The target is a peptidase S24/S26A/S26B/S26C domain-containing protein from unclassified Candidatus Rokubacteria.

Target sequence, possibly a single domain: MIDLLRDVLAREGACWVREASPSMAPLVRPGDELCLTPVPPARLRAGALVGYRRADRLVVHRVLARRRAFVVTKGDALGDPDSPVAWEDVVGRVVALRTPAGRRVDLAAFPWPLLDRALAVLAVVGARFEPGGPAWKALRAPFHLVARLARGAR

Starting nanobody binder, numbered sequentially along the chain: QVQLQESGGGLVQAGGSLRLSCAKSGRTYGTDIMGWFRQAPGKEREFVAAILWRSGSTNYADSVKGRFTILRDKGMNTAYLQMNSLEPEDTAVYYCAADEVFPLRAEEFQFWGQGTQVTVSS

Structure prediction before any mutation:
Amino acid sequence: MIDLLRDVLAREGACWVREASPSMAPLVRPGDELCLTPVPPARLRAGALVGYRRADRLVVHRVLARRRAFVVTKGDALGDPDSPVAWEDVVGRVVALRTPAGRRVDLAAFPWPLLDRALAVLAVVGARFEPGGPAWKALRAPFHLVARLARGAR
Amino acid sequence: QVQLQESGGGLVQAGGSLRLSCAKSGRTYGTDIMGWFRQAPGKEREFVAAILWRSGSTNYADSVKGRFTILRDKGMNTAYLQMNSLEPEDTAVYYCAADEVFPLRAEEFQFWGQGTQVTVSS
Repeated sequence: MIDLLRDVLAREGACWVREASPSMAPLVRPGDELCLTPVPPARLRAGALVGYRRADRLVVHRVLARRRAFVVTKGDALGDPDSPVAWEDVVGRVVALRTPAGRRVDLAAFPWPLLDRALAVLAVVGARFEPGGPAWKALRAPFHLVARLARGAR
Repeated sequence: QVQLQESGGGLVQAGGSLRLSCAKSGRTYGTDIMGWFRQAPGKEREFVAAILWRSGSTNYADSVKGRFTILRDKGMNTAYLQMNSLEPEDTAVYYCAADEVFPLRAEEFQFWGQGTQVTVSS
């Protein structure tokens, strides 16, 4: 299935996929649909949401940093960064989400380049603290605020 | 809602050919994908072939490459699985599946047919 997804992206330029994981909560939730597009390595910036292959699955996580041989990623809801992601395992960048209720969020539009960057910085800083501790919880508040504003009032 | 109806299953001798059909009723949007899956008794359902409805791009399981062809006829709103050089190991219930977004796993297809039996005698 991932090889066919790559073919769709190469031929059509975009593809919607269904998210099953809570690892990107609160912004991305199970049941959301995500629009992937191809991304050249030079254009994948810290803060962007990236889809990458791990075994036979697609993982969608936030870019924390880029390196010459790999990219560093993390799920917003997780405590630790992922194992390094080789560039050849990158499938695409997420440019939009759509909730089960039909709300669409354009993640490529202003102010998302700024918000993405800020959230990535908070994720890097947050990884230094004990999950569940007071500093860690304080660093989570912007994630919840951004999700509420993007997805609408709860 | 999308409904899928398979036909064309049956008994065939090894080395023979068979064509399965899957009629799609209702409208699909977005990434419009159709696929064929099969399940032999006591085994998990496995991927056979998929086609992107609009572009006609195809993908096949290694076990059927060169023997099976997935086709679509947009005017008839129907997908086909042309099965050639059939082997006894191809004996299974064949299921048609469809989705409006790209399913990352077989169990994530939204719409399924009832299945049609294909039996290949040695």

All structures and binding outcomes here are computed predictions, not measurements.

## Design 1: D99W/V101E

The D99W/V101E variant is predicted to interact far more weakly than the starting nanobody, which remains the working design. In the binder's CDR3, D99 forms a salt bridge with target R18, and V101 packs against target strand residues W16, R18 and E33. The variant has no reliable pose. Tryptophan cannot keep the salt bridge, and glutamate brings negative charge near E33; either could contribute.

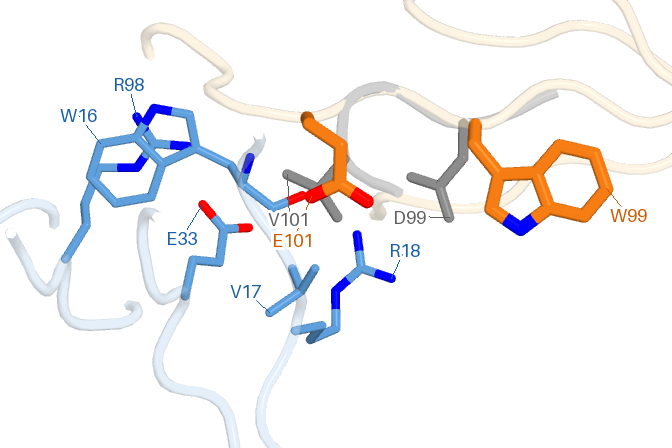
D99W/V101E laid onto the earlier pose near target W16, R18 and E33, with old side chains gray, new ones orange and target residues blue. In every panel, a dashed line is a polar contact in that particular model; the text counts only contacts that most of the models share.

## Design 2: N59M/P103W

Carrying N59M/P103W, the modelled complex appears much less stable than the working design. Binder N59, in CDR2, rests against L4 of a target helix, while P103, in CDR3, only grazes target M1. The variant cannot be placed with confidence. Added bulk may crowd this end of the target, and losing proline may loosen CDR3, but the effects are not separated.

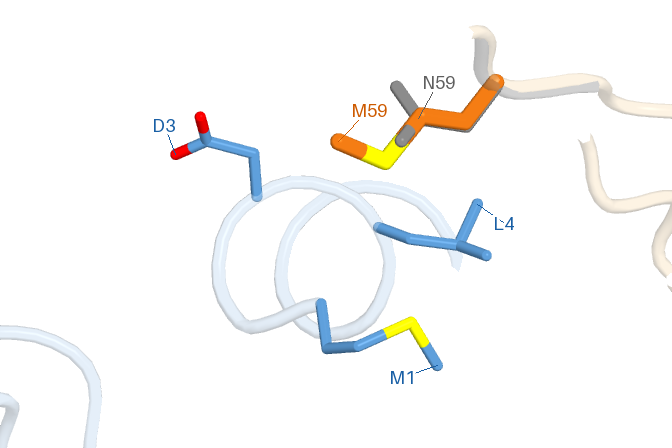
N59M laid onto the earlier pose beside target M1, D3 and L4.

## Design 3: Y29D/R105L

The Y29D/R105L variant is predicted to bind less strongly than the working design. Binder position 29, in CDR1, makes no consistent contact as either residue. Binder R105 packs against target R57 despite their like charges, whereas L105 just brushes target R66 in a different pose. Removing the apparent repulsion brings no gain in this pair, perhaps because arginine's packing is useful.

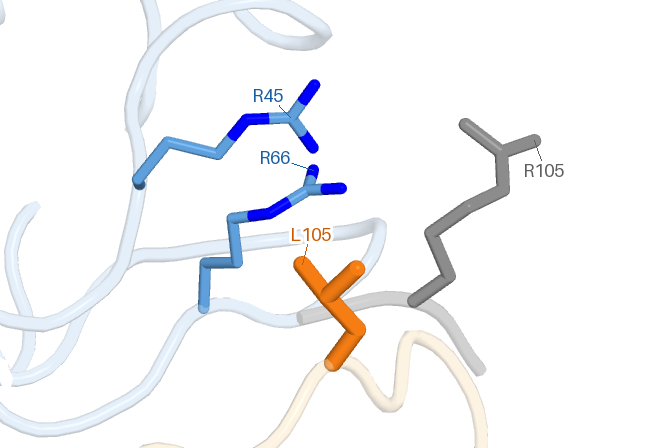
R105L with target R45 and R66, the old binder laid onto the new pose.

## Design 4: D99Y

For D99Y, the predicted change in binding is a large decrease. Tyrosine removes the charge that pairs binder D99 with target R18, and no dependable pose emerges. Together with the earlier tryptophan variant, this suggests that an aromatic ring cannot stand in for the small acidic side chain.

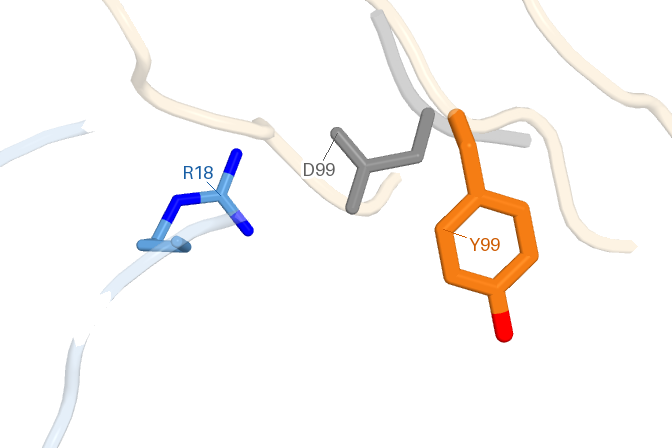
D99Y laid onto the earlier pose beside target R18.

## Design 5: V101G

V101G, placed in the working design, shifts predicted binding sharply downward. Glycine removes the binder side chain that sits against target W16, R18 and E33, and the pose becomes uncertain. Valine probably supplies both nonpolar packing and a backbone stiffness suited to lying along a strand.

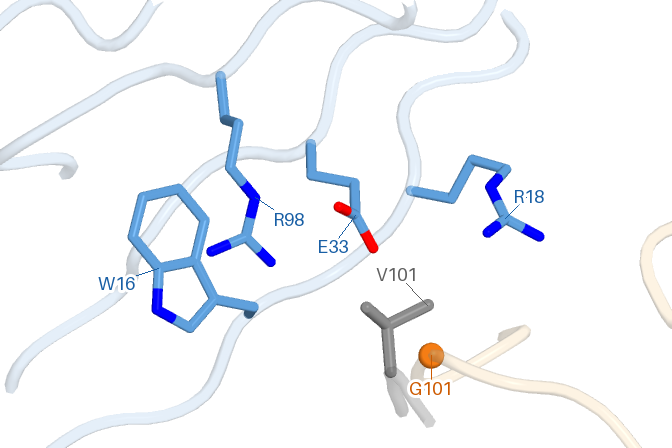
V101G with target W16, R18, E33 and R98.

## Design 6: L52I

The L52I variant's predicted interaction gains strength, and it becomes the working design. In CDR2, binder L52 packs against target V8; isoleucine keeps that contact and adds target L4, although binder F102 loses V8. Broader nonpolar coverage of the helix face may explain the gain.

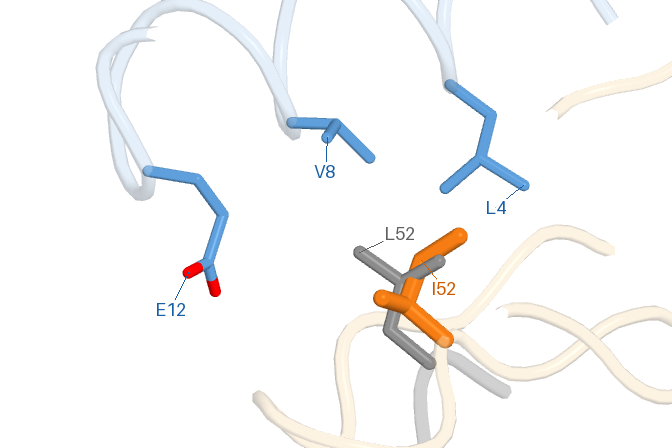
L52I with target L4, V8 and E12.

## Design 7: L104M/A106P

Carrying L104M/A106P, the modelled complex appears more stable than the working design, and both CDR3 substitutions are kept. Binder L104 packs against target V17 and L58. Methionine extends this to R18, E19, V59 and V60, and its backbone hydrogen-bonds to L58. Binder P106 packs against target M1, which alanine only skims. Elsewhere, binder I33 gains contact with M1, and binder F102 adds a backbone hydrogen bond to R18.

Flexible methionine plausibly fits better among the strands while proline steadies the loop, but neither can be credited alone.

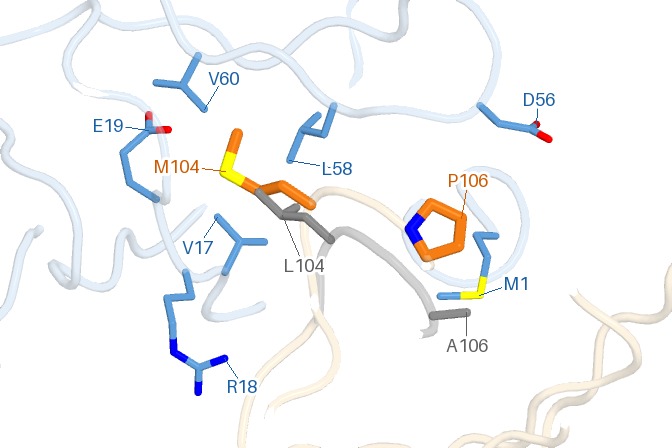
L104M/A106P with target M1, V17, R18, E19, D56, L58 and V60.

## Design 8: D32L/I52L

The D32L/I52L variant is predicted to bind much more strongly and becomes the working design. In CDR1, binder D32 has no stable contact, while L32 lightly touches target V8 and C15. The restored binder L52 packs against target D7 as well as L4 and V8. Binder S55 gains a hydrogen bond to D7 and contact with target R11, while binder F102 loses C15.

Replacing a charge beside a nonpolar patch may help seat the helix. Isoleucine is favored at 52 in the earlier background, so this result does not establish leucine as better in itself.

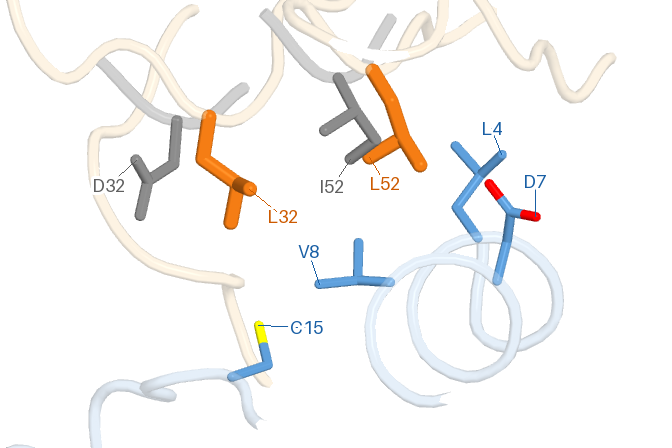
D32L/I52L with target L4, D7, V8 and C15.

## Design 9: M104V/R105E

For M104V/R105E, predicted binding falls far below that of the working design. The pose shifts, and binder V104 retains only target V17 from methionine's broad patch, losing the backbone bond to L58. Binder E105 does form a salt bridge with target R57, replacing a like-charge contact. That pairing apparently cannot offset the lost packing, though it may carry a cost of its own.

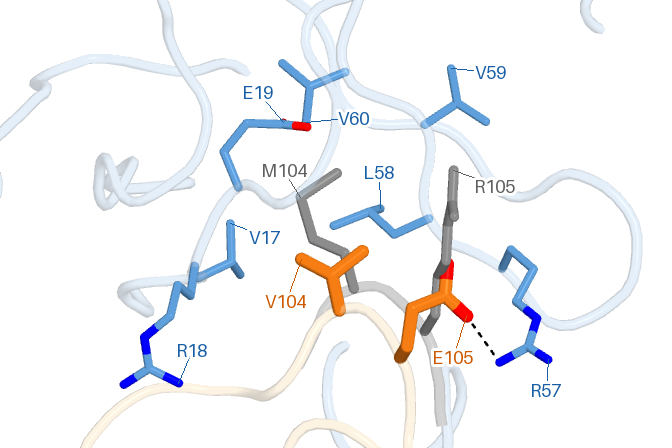
M104V/R105E with target V17, R18, E19, R57, L58, V59 and V60.

## Design 10: F102Y/R105E

F102Y/R105E, introduced into the working design, shifts predicted binding very unfavorably. Binder F102 packs against target M1, L4 and L5 while its backbone bonds to W16 and R18. In the shifted pose, Y102 merely grazes target A65 and R67, and E105 has no lasting contact. Binder M104 also loses its bond to target L58, and binder Q110 leaves R18. Tyrosine's hydroxyl may suit the nonpolar site poorly, but R105E could share the responsibility.

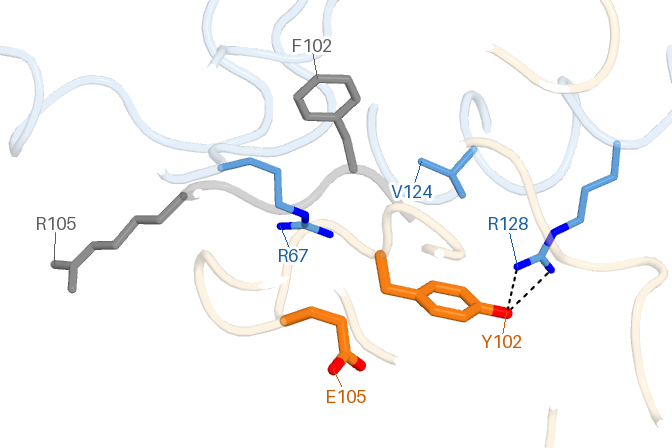
F102Y/R105E with target R67, V124 and R128, the old binder laid onto the new pose.

## Design 11: N59I/V101D

The N59I/V101D variant's predicted interaction is far weaker than the working design's. Binder N59 now hydrogen-bonds to the backbone of target M1 and packs against L4, while V101 covers target W16, V17 and R18. After a shift in pose, I59 lies against target F70, P84 and A86, and D101 scarcely reaches R67. Hydrogen bonds from binder S55 to target D7, and from F102 and Q110 to R18, disappear. Losing a polar side chain at 59 and adding charge at 101 are both plausible causes.

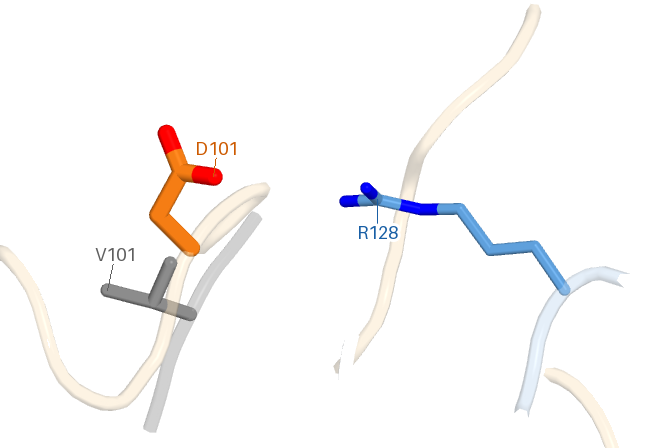
V101D with target R128, the old binder laid onto the new pose.

## Design 12: I51L/V101W

Carrying I51L/V101W, the modelled complex appears much less stable than the working design. Binder position 51, in CDR2, makes only marginal contact with target L4 either way. Binder W101 keeps W16 and R18, trades V17 for E33 and hydrogen-bonds to that glutamate. However, the bonds from binder S55 to target D7 and from F102 to R18 are lost. The large ring may prevent close seating, although an internal effect of I51L cannot be excluded.

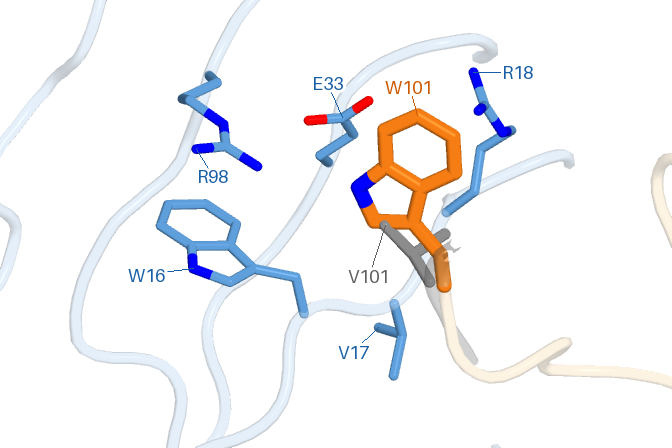
V101W with target W16, V17, R18, E33 and R98.

## Design 13: M104D

The M104D variant is predicted to bind far less strongly than the working design. Binder methionine's packing across the target strands and its backbone bond to L58 give way to a salt bridge with target R117 in another pose. A short, charged side chain seems ill suited to the patch around V17, L58 and V60.

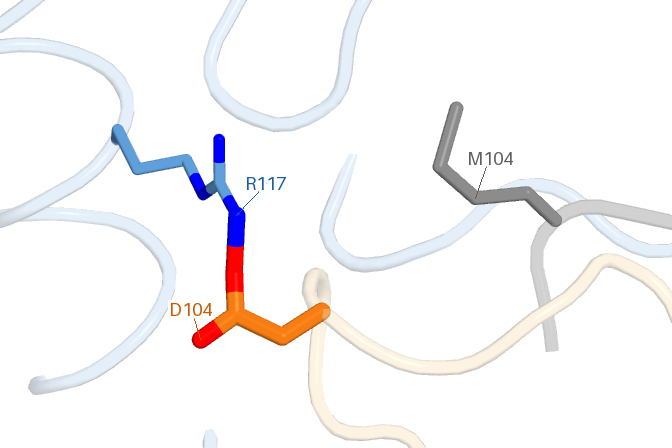
M104D with target R117, the old binder laid onto the new pose.

## Design 14: N59S

For N59S, predicted binding is essentially unchanged, and the working design keeps asparagine. Binder S59 preserves the hydrogen bond to the target M1 backbone and the contact with L4. Binder A50 gains contact with M1 as I33 loses it. Either small polar side chain appears able to fill this role.

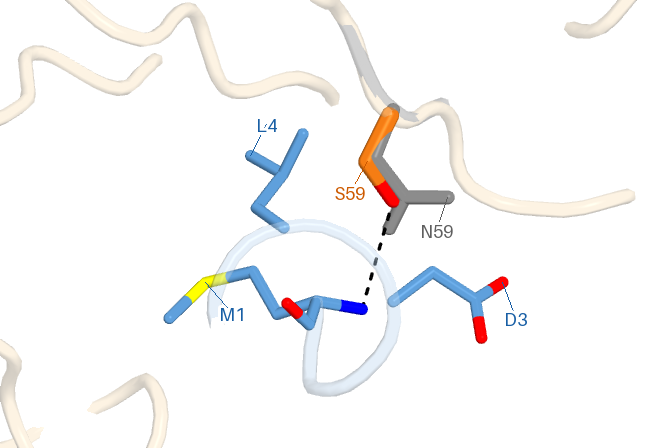
N59S with target M1, D3 and L4.

## Design 15: F102R

F102R, placed in the working design, greatly weakens predicted binding. Binder phenylalanine's packing against target M1, L4 and L5 disappears, along with its backbone bonds to W16 and R18. Arginine hardly touches target R67 in a different pose. As with tyrosine, added polarity probably conflicts with this nonpolar site.

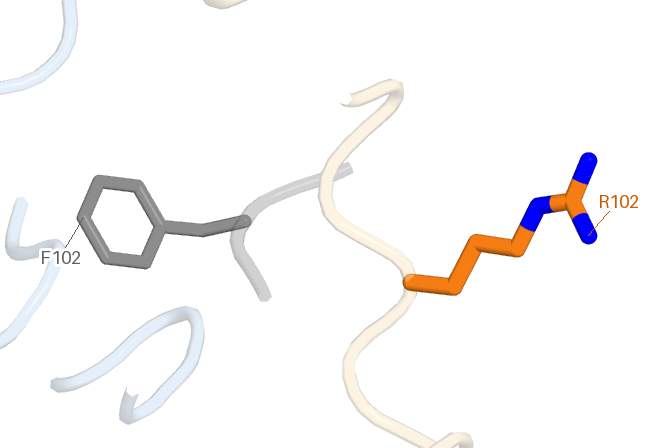
F102R, with the old binder laid onto the new pose and no target residue close enough to draw.

## What the predictions favor

The best design overall is design 8, which differs from the start by D32L/L104M/A106P. It has a confidently modelled interface and is predicted to bind far more strongly than the starting nanobody.

Final sequence: QVQLQESGGGLVQAGGSLRLSCAKSGRTYGTLIMGWFRQAPGKEREFVAAILWRSGSTNYADSVKGRFTILRDKGMNTAYLQMNSLEPEDTAVYYCAADEVFPMRPEEFQFWGQGTQVTVSS

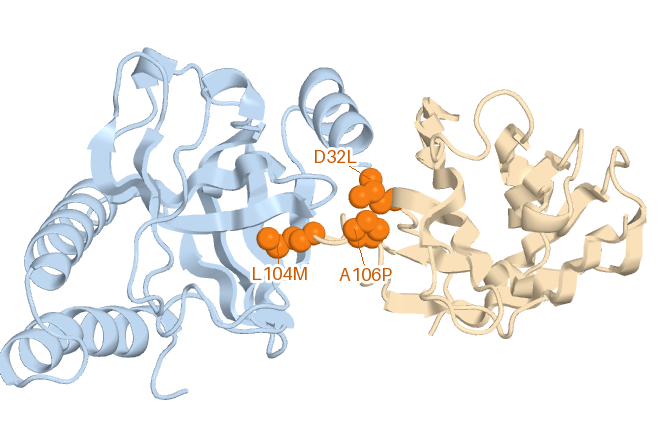
The final complex, with the target pale blue, the binder pale orange and side chains that differ from the start as orange spheres.

The predictions favor a CDR3 that lies along the target's strands and pairs with their backbone. They favor aspartate at binder position 99 for target R18, compact valine at 101 against W16 to R18, and phenylalanine at 102 against M1, L4 and L5. Long, nonpolar methionine suits 104, accompanied by P106, which ends up against target D56.

On the target helix, they favor branched nonpolar side chains at binder positions 32 and 52, with asparagine or serine at 59. Other binder contacts are present but untested by substitution: I33, F47 and F109 on target M1; S55 and S57 with D7; R54 with E12; E107 with R57; and Q110 with R18.

The predictions argue against aromatics at 99, glycine, acids or bulk at 101, added polarity at 102, shorter side chains at 104 and nonpolar ones at 59, though several of these appear only in pairs. Every variant replacing R105 also fares worse, always alongside another substitution. Here, a new salt bridge or hydrogen bond is not predicted to pay off when it comes at the expense of nonpolar packing and backbone pairing.